The starting design is an 85-residue helical minibinder set against an acyl dehydratase from Actinomycetes. All structures and outcomes here are computed predictions, and none has been checked by experiment.

Target sequence: MPVDHDSVLGPWGWFEDFYPGQQMRHSRAATVGEVEGSGPAKQVMNTAQAHFNDHFLTGSPLGDERLVFGLATASLVYGLASQDTAEHAVAELGWSRLRFRAPVHHGDTIEAFTEVVSVEPGSDDRDPGTVVFRHWGRRHDGVVVFEGERSTLVRRRCS

Starting binder: SKQFRREMLAMSESFAKWLRASGPPGAKDLTKLVIADLHAEGKAAGDPEAEAAMEALLEEMDNSPDTSPAYVDEILDKMVDFFRS

Here is the predicted structure of the unmutated complex.
């Protein structure tokens, strides 16, 4: 049986499904491996030794191992949240209030969480609306490592 | 520390050069992420001037709707100039 283009759209995560104060614990977690830990720094020419030299931070409060670059951590948190928040996104409008709260090292496992901060409908009832999400990432040991707000333009269910 | 400042200067210059040359979409957001990372590293290194300077840049960027390459260039200059000083 051929798949109808419209019939394969996800049933949840449309603009109307989000309301301020709504909270989500995203179902997937991810362990930072070598590629995830080093690759993003290389991609943006971040050459700081803390990301590439296991012994650079010895004795520091950041730990004794290579530090995962914040871009990698933020991207992972966004990716873990995306199935529940961006499934019907048409645009990412920007990030704000970004903070890295604790170090992340290779081998750490990250979970992601979201709170809906605000929803703003479009001027026409067929237009996408804007949802502001607050995300945070948590290491498996319970420590919050990242938080930030993401503004996303999300389709309506009947658009 | 002097070692922290030298590493952050090197990183800042390298990132700024890459960003200017590549002109990627979302350049402002990428710059915010890098500055947020420097903010956290300054705090951990016990460098309150770096922590405060990076926090001020993050607040400036959050309060501006400007996403133009010229605006991002200005922010990159401020970041690099701080670590050169």
């Amino acid at each position: 049986m051929p798949v109808d283009h419209d019939s394969v759209l996800g049933p949840w995560g449309w603009f109307e499904d989000f309301y301020p104060g709504q909270q989500m614990r995203h179902s997937r977690a991810a362990t930072v491996g070598e590629v995830e830990g080093s690759g993003p720094a290389k991609q943006v020419m971040n050459t700081a030794q803390a990301h590439f030299n296991d012994h650079f931070l010895t004795g520091s409060p950041l730990g004794d191992e290579r530090l995962v670059f914040g871009l990698a951590t933020a991207s992972l948190v966004y990716g873990l949240a995306s199935q529940d928040t961006a499934e019907h996104a048409v645009a990412e409008l920007g990030w704000s209030r970004l903070r890295f709260r604790a170090p992340v090292h290779h081998g750490d496992t990250i979970e992601a969480f979201t709170e809906v901060v605000s929803v703003e409908p479009g001027s026409d009832d067929r237009d996408p609306g804007t949802v502001v999400f607050r995300h945070w990432g948590r290491r498996h040991d319970g420590v919050v490592v990242f938080e930030g707000e993401r503004s996303t333009l999300v389709r309506r269910r009947c658009s | 520390s002097k070692q922290f400042r030298r590493e952050m200067l090197a990183m800042s210059e390298s990132f700024a050069k890459w960003l200017r040359a590549s002109g990627p979409p979302g350049a402002k957001d990428l710059t915010k992420l890098v500055i947020a990372d420097l903010h956290a590293e300054g705090k951990a290194a016990g460098d309150p001037e770096a922590e405060a300077a990076m926090e001020a840049l993050l607040e400036e960027m959050d309060n501006s709707p400007d996403t133009s390459p010229a605006y991002v260039d200005e922010i990159l200059d401020k970041m690099v100039d701080f670590f050169r000083s």

Binder helix 1 lies along target V44 to Q49. Helix 2 runs past target W95, L98, F69 and F100 toward L62, burying L33 and making hydrogen bonds to the target backbone through D29, K32 and D37. On helix 3, E55 forms a salt bridge with target R99, and D62 bonds to the backbone of target R97.

Each trial mutates the template, meaning the best design so far, and is compared with it. Mutated residues always belong to the binder, and their contact partners to the target.

## Trial 1

A36E+A44Y enlarges two alanines on helix 2. A36 rests against target L98 and F100, and A44 against L62. Predicted affinity falls sharply, and the variant cannot be placed reliably. A charge beside two hydrophobic side chains is a plausible cause, although the tyrosine may contribute.

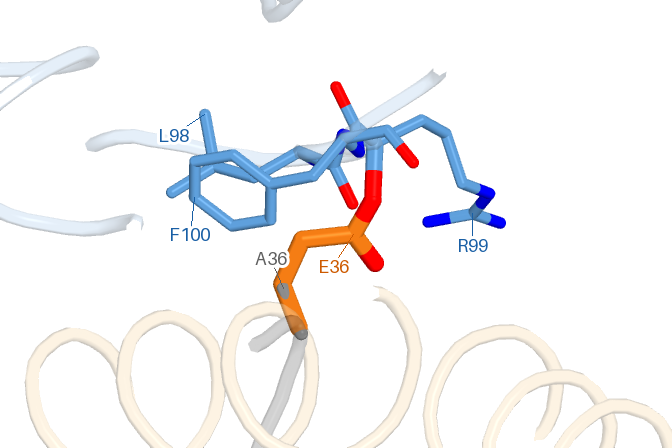
A36E beside target L98, R99 and F100, with the old side chain gray, the new one orange and target residues blue. Each close-up shows one of several predicted models, with close polar atoms joined by dashes; the text counts only contacts that most of the models share.

## Trial 2

E7K+M11L+L30G+L33Y spans two helices. E7 touches target Q49 and F56, M11 touches N46 and A48, L30 meets L71, and L33 meets A74 and L98. The modelled interaction gets much weaker, with no dependable binding geometry. Tyrosine may crowd position 33 and glycine may loosen helix 2, but neither is tested alone.

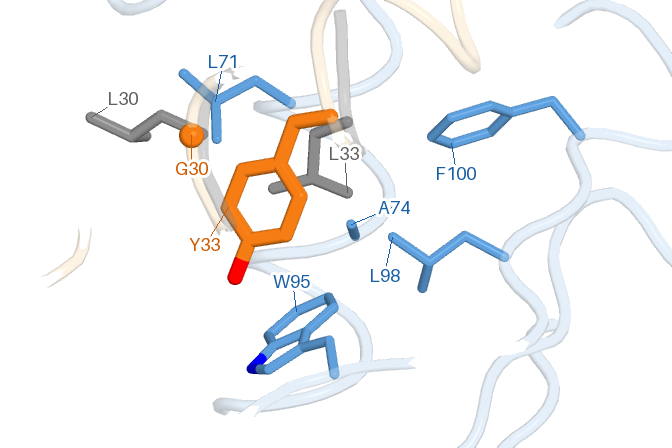
L33Y and L30G, overlaid on the template's pose near target L71, A74 and L98.

## Trial 3

In P24S+K32Q+D37H+E41L, the old K32 and D37 bond to the backbones of target W95 and G70, respectively. E41 grazes H51 and L67, while loop residue P24 has no consistent partner. Predicted affinity decreases. Both bonds survive and H37 reaches more of the target, yet binder F15 and D62 lose their packing against V44 and S96. Local gains may come at the expense of the flanking helices.

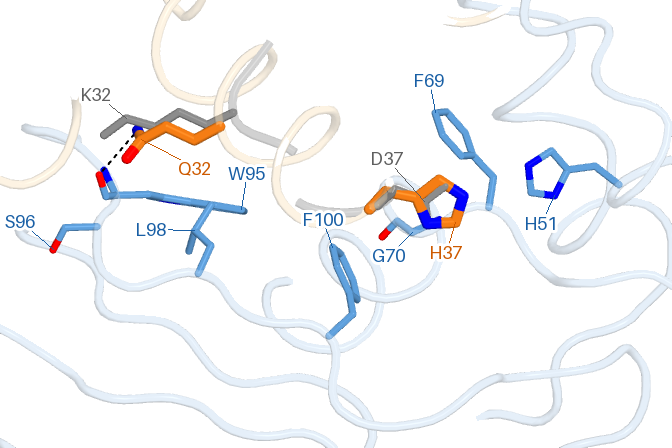
D37H and K32Q with target H51, F69, G70 and W95.

## Trial 4

H39E+E41L alters two peripheral residues of helix 2: H39 brushes target R99, and E41 brushes H51 and L67. Predicted affinity is essentially unchanged, so the starting design remains the template. Both replacements stay on the fringe, and E39 forms no salt bridge with R99. Elsewhere, binder D37 trades its bond to G70 for one to H51, and A40 leaves F100.

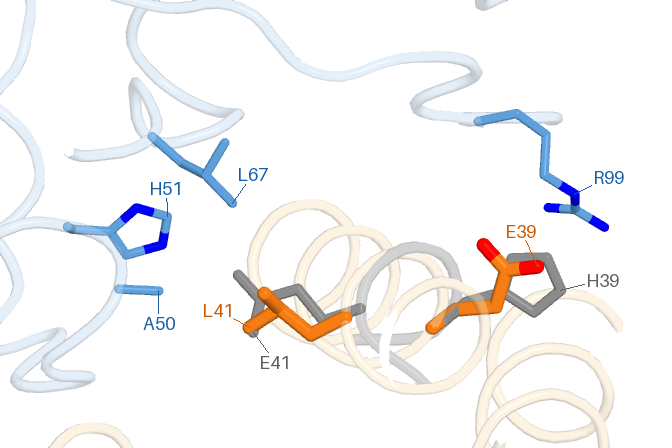
E41L and H39E near target A50, H51, L67 and R99.

## Trial 5

D29N+A44M acts toward opposite ends of helix 2, where D29 bonds to the backbone of target W95 and A44 touches L62. Predicted affinity rises, and this variant becomes the template. N29 keeps the bond without carrying a charge, while M44 reaches beyond L62 to A102 and P103. Easier burial of a neutral amide, added hydrophobic contact, or both could explain the gain.

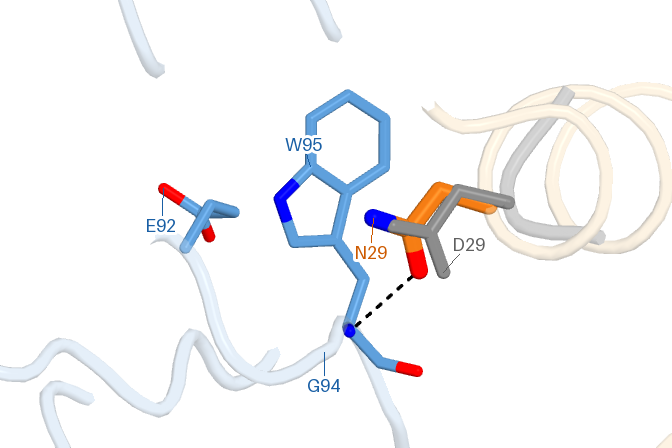
D29N beside target E92, G94 and W95.

## Trial 6

F15I+H39D replaces a helix 1 ring that rests on target V44 and a histidine that skims R99. The modelled interaction gets weaker. I15 touches V44 and N46, D39 has no lasting contact, and binder W18 loses target M45. The beta-branched isoleucine may change how helix 1 sits, though aspartate is also a poor helix former.

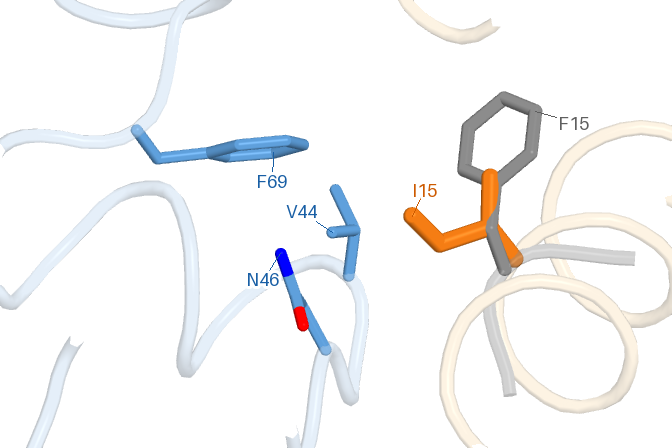
F15I with target V44, N46 and F69.

## Trial 7

Next comes F4I+E7W+F15M+N29W. E7 and N29 bond to the backbones of target Q49 and W95, F15 touches V44, and F4 has no regular partner. There is a large decrease in predicted affinity. Both tryptophans lie against the target, but both backbone bonds vanish, as does one from binder W18 to target Q43. Bulk seems a poor substitute for these polar anchors.

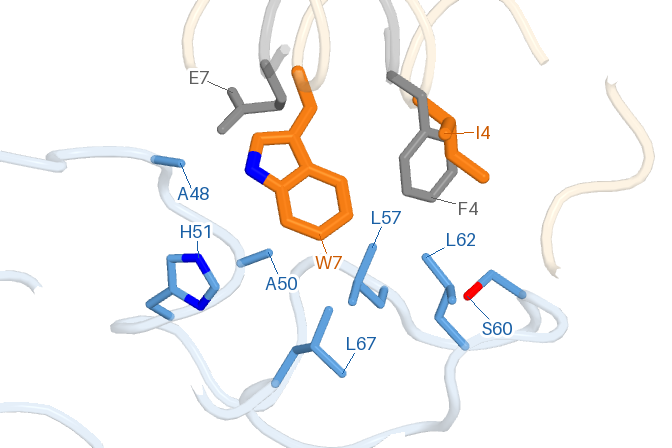
E7W and F4I near target A48, A50, L57 and L62.

## Trial 8

N29D+K32Q+H39E+M44Q stays within helix 2. N29 and K32 bond to the target W95 backbone, H39 grazes R99, and M44 covers L62, A102 and P103. Predicted affinity falls steeply, leaving no trustworthy placement. Glutamine may suit the nonpolar patch less well than methionine, and the other mutations all make the helix more negative, so the cause is uncertain.

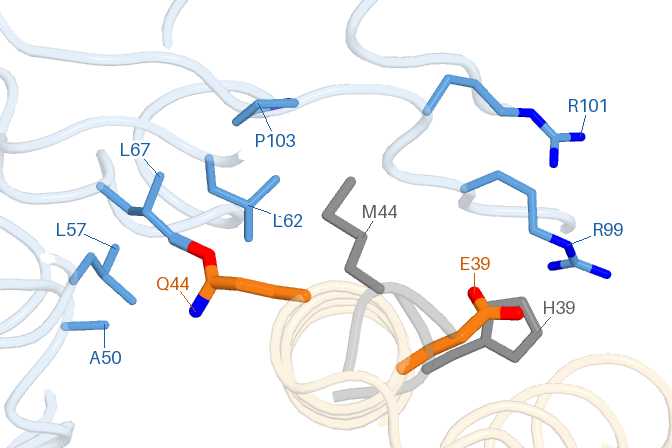
M44Q and H39E with target L62, R99 and P103.

## Trial 9

L33I+L58R changes two leucines. L33 nestles among target L71, A74, W95 and L98, whereas L58 on helix 3 only skirts L98 and R99. The modelled interaction becomes far weaker, and the binder's position is unresolved. Isoleucine branches closer to the backbone and may fit the pocket badly; arginine may also be repelled by target R99.

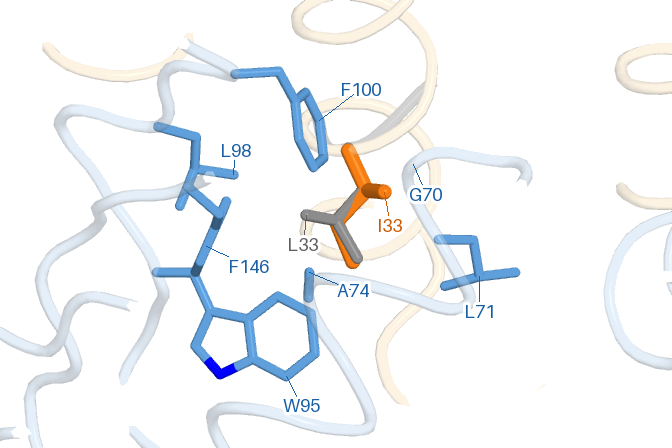
L33I, overlaid on the template's pose among target L71, A74, W95 and L98.

## Trial 10

A10S+S14E+F15V+L58F mostly concerns helix 1. S14 touches target M45 and bonds to T47, F15 rests on V44, and A10 and L58 make only glancing contacts. Predicted affinity decreases greatly. No reliable complex emerges to show why, though glutamate may be too large for the close approach that serine allows.

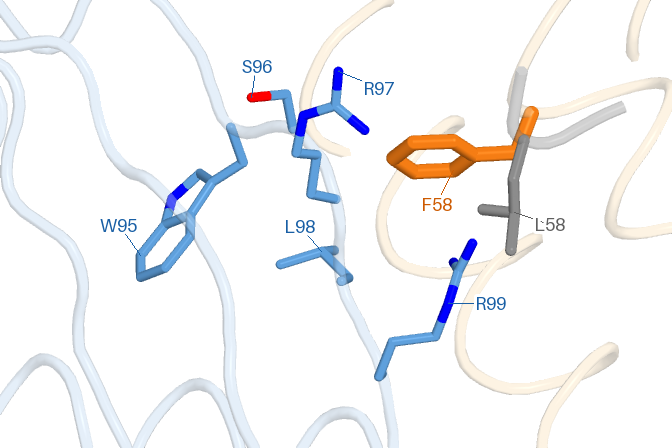
L58F beside the target stretch from W95 to R99.

## Trial 11

L33A+E55Q shortens the leucine among target L71, A74, W95 and L98, and neutralizes a glutamate that only brushes R99 in this template. Predicted affinity falls a long way. A33 retains just L71, Q55 has no stable contact, and binder M11 loses F69. An underfilled pocket at position 33 is the likeliest explanation, though the mutations are not separated.

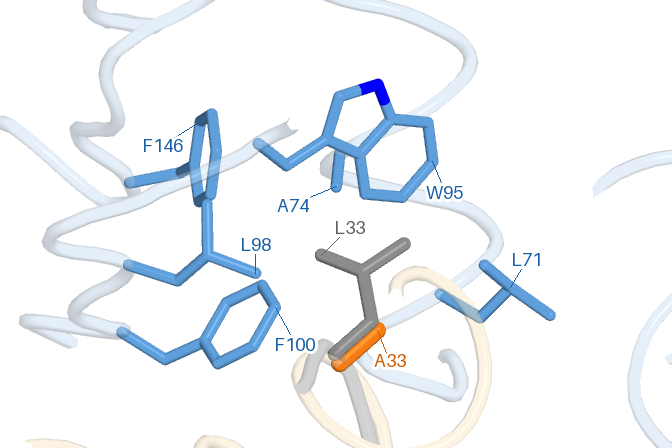
L33A among target L71, A74, W95 and L98.

## Trial 12

N29F+D37H+E55Y+D62Y puts rings at polar positions. N29, D37 and D62 bond to the backbones of target W95, G70 and R97, and E55 lies near R99. The result is a much weaker modelled interaction with no settled arrangement. H37 kept its backbone bond in trial 3, so crowding or lost bonds at the other positions may be involved.

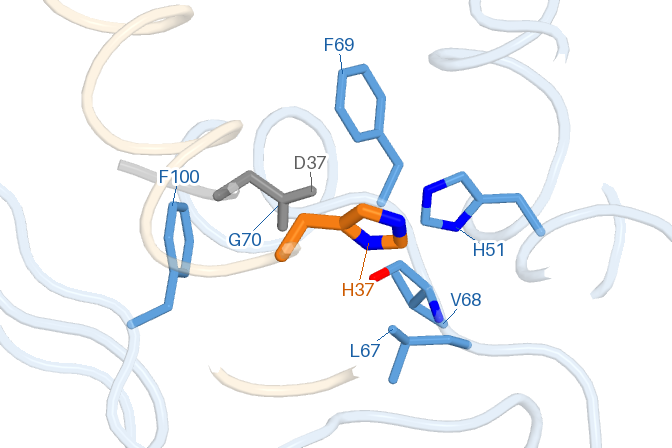
D37H, overlaid on the template's pose near target H51, F69, G70 and F100.

## Trial 13

N29S+A40F shortens the residue bonded to target W95 and enlarges an alanine touching F100. Predicted affinity increases, and both mutations enter the template. S29 preserves the backbone bond, while F40 spreads across L62, F100, R101, A102 and P103. The ring probably fills space that alanine left open, although a contribution from serine cannot be excluded.

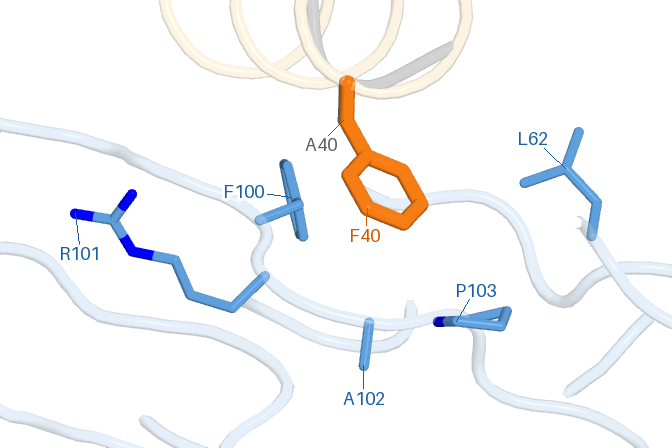
A40F with target L62 and F100 to P103.

## Trial 14

In F4H+S14Y+D37R+F40Y, the old F4 touches target L57, S14 bonds to M45 and T47, D37 bonds to G70 beside F69 and F100, and F40 covers the patch around P103. The modelled interaction gets far weaker, and no credible placement is found. Crowding at position 14, a buried positive charge at 37 or an unsatisfied hydroxyl at 40 could each be responsible.

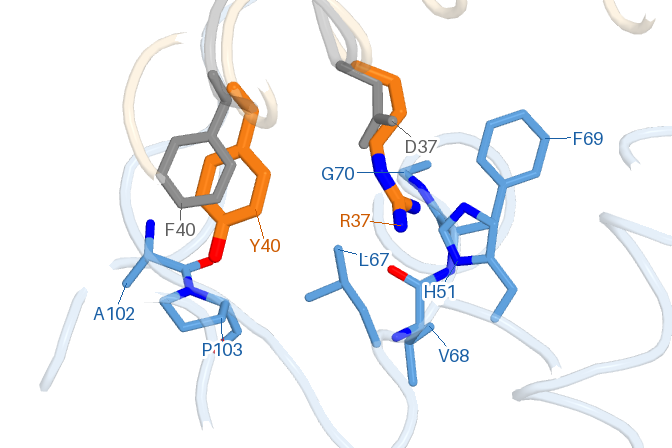
F40Y and D37R, overlaid on the template's pose near target F69, G70, A102 and P103.

## Trial 15

S29N+D37Y+E41L+E55D restores asparagine beside target W95 and changes three acids. D37 touches F69 and F100 and bonds to the G70 backbone, E41 rests on L67, and E55 pairs with R99. The modelled interaction gets stronger, making this the template.

Y37 lies against target H51, F69, G70 and F100, with a hydrogen bond to H51 replacing the one to G70. N29 keeps its backbone bond, D55 keeps the salt bridge, and L41 makes only light contact. An aromatic ring with a polar tip plausibly suits this ring-lined site, but the gain belongs to the whole set.

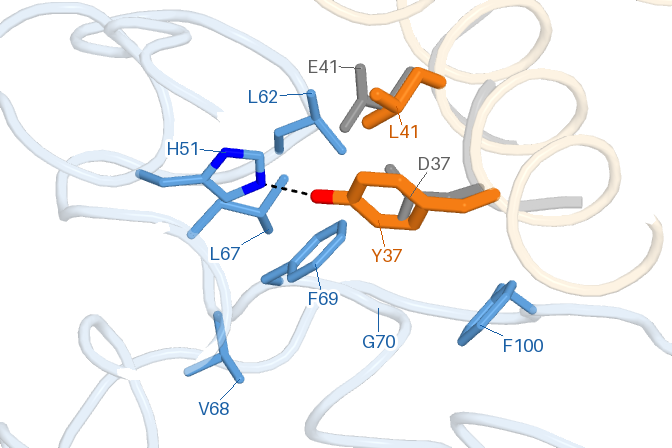
D37Y and E41L with target H51, L67, F69 and F100.

## Trial 16

Q3R+F4Q+E7D+F40E changes three helix 1 residues that touch target F56, with E7 also bonding to Q49, and the ring lying between L62 and P103. Predicted affinity decreases sharply. R3 and D7 still reach F56, but Q4 pulls away and the Q49 bond is gone. E40 keeps only F100 and R101. Lost hydrophobic cover on both helices probably contributes.

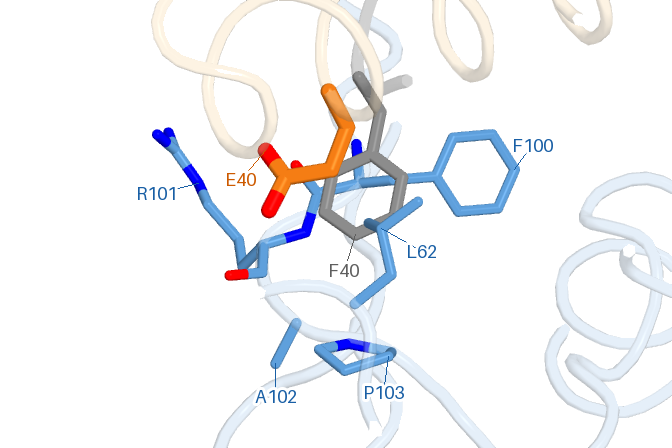
F40E beside target L62 and F100 to P103.

## Trial 17

L33Q+F40G replaces the leucine among target L71, A74, L98, F100 and F146, and the ring covering L62 and F100 to P103. A large fall in predicted affinity follows, with no well-defined complex. Burying an amide and removing the ring would be expected to undermine both hydrophobic anchors, and glycine may also destabilize the helix.

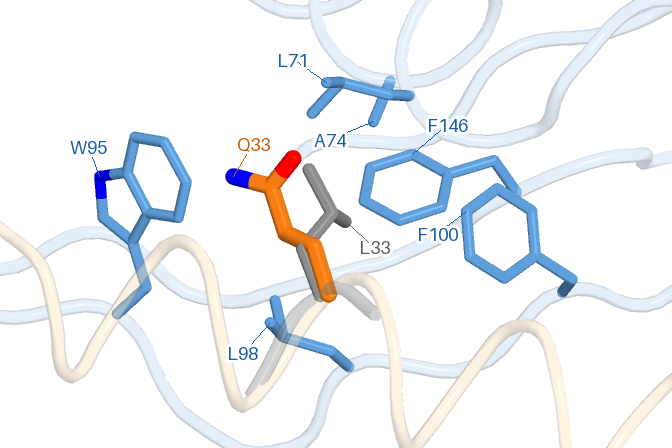
L33Q, overlaid on the template's pose among target L71, A74, L98 and F146.

## What the target wants

The best design comes from trial 15 and differs from the start by D29N+D37Y+A40F+E41L+A44M+E55D. Its predicted affinity is far higher than that of the starting design, and its interface is modelled with confidence.

Final binder: SKQFRREMLAMSESFAKWLRASGPPGAKNLTKLVIAYLHFLGKMAGDPEAEAAMDALLEEMDNSPDTSPAYVDEILDKMVDFFRS

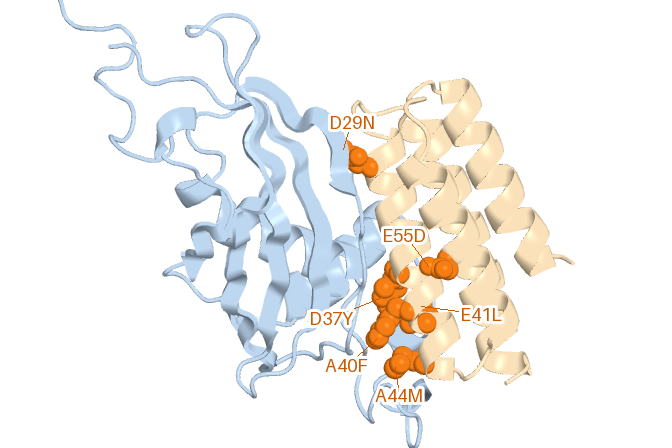
The final complex, with the target pale blue, the binder pale orange and side chains that differ from the start as orange spheres.

The predictions favor a hydrophobic face on binder helix 2: leucine at 33 for the pocket around target A74 and L98, tyrosine at 37 beside H51 and F69, phenylalanine at 40 against F100 to P103, and methionine at 44 on L62.

Around that core, they favor polar binder residues that bond to the target backbone: asparagine or serine at 29, with E7, S14, K32 and D62 retained. An acid at 55 can pair with target R99, and binder M11, F15 and W18 supply packing along helix 1. Positions 39 and 41 appear less important.

The predictions disfavor variants that reshape L33, strip the ring from position 40, put a charge at 36, or place bulky rings at the polar anchors. Because every trial combines mutations, these preferences for individual positions remain inferences.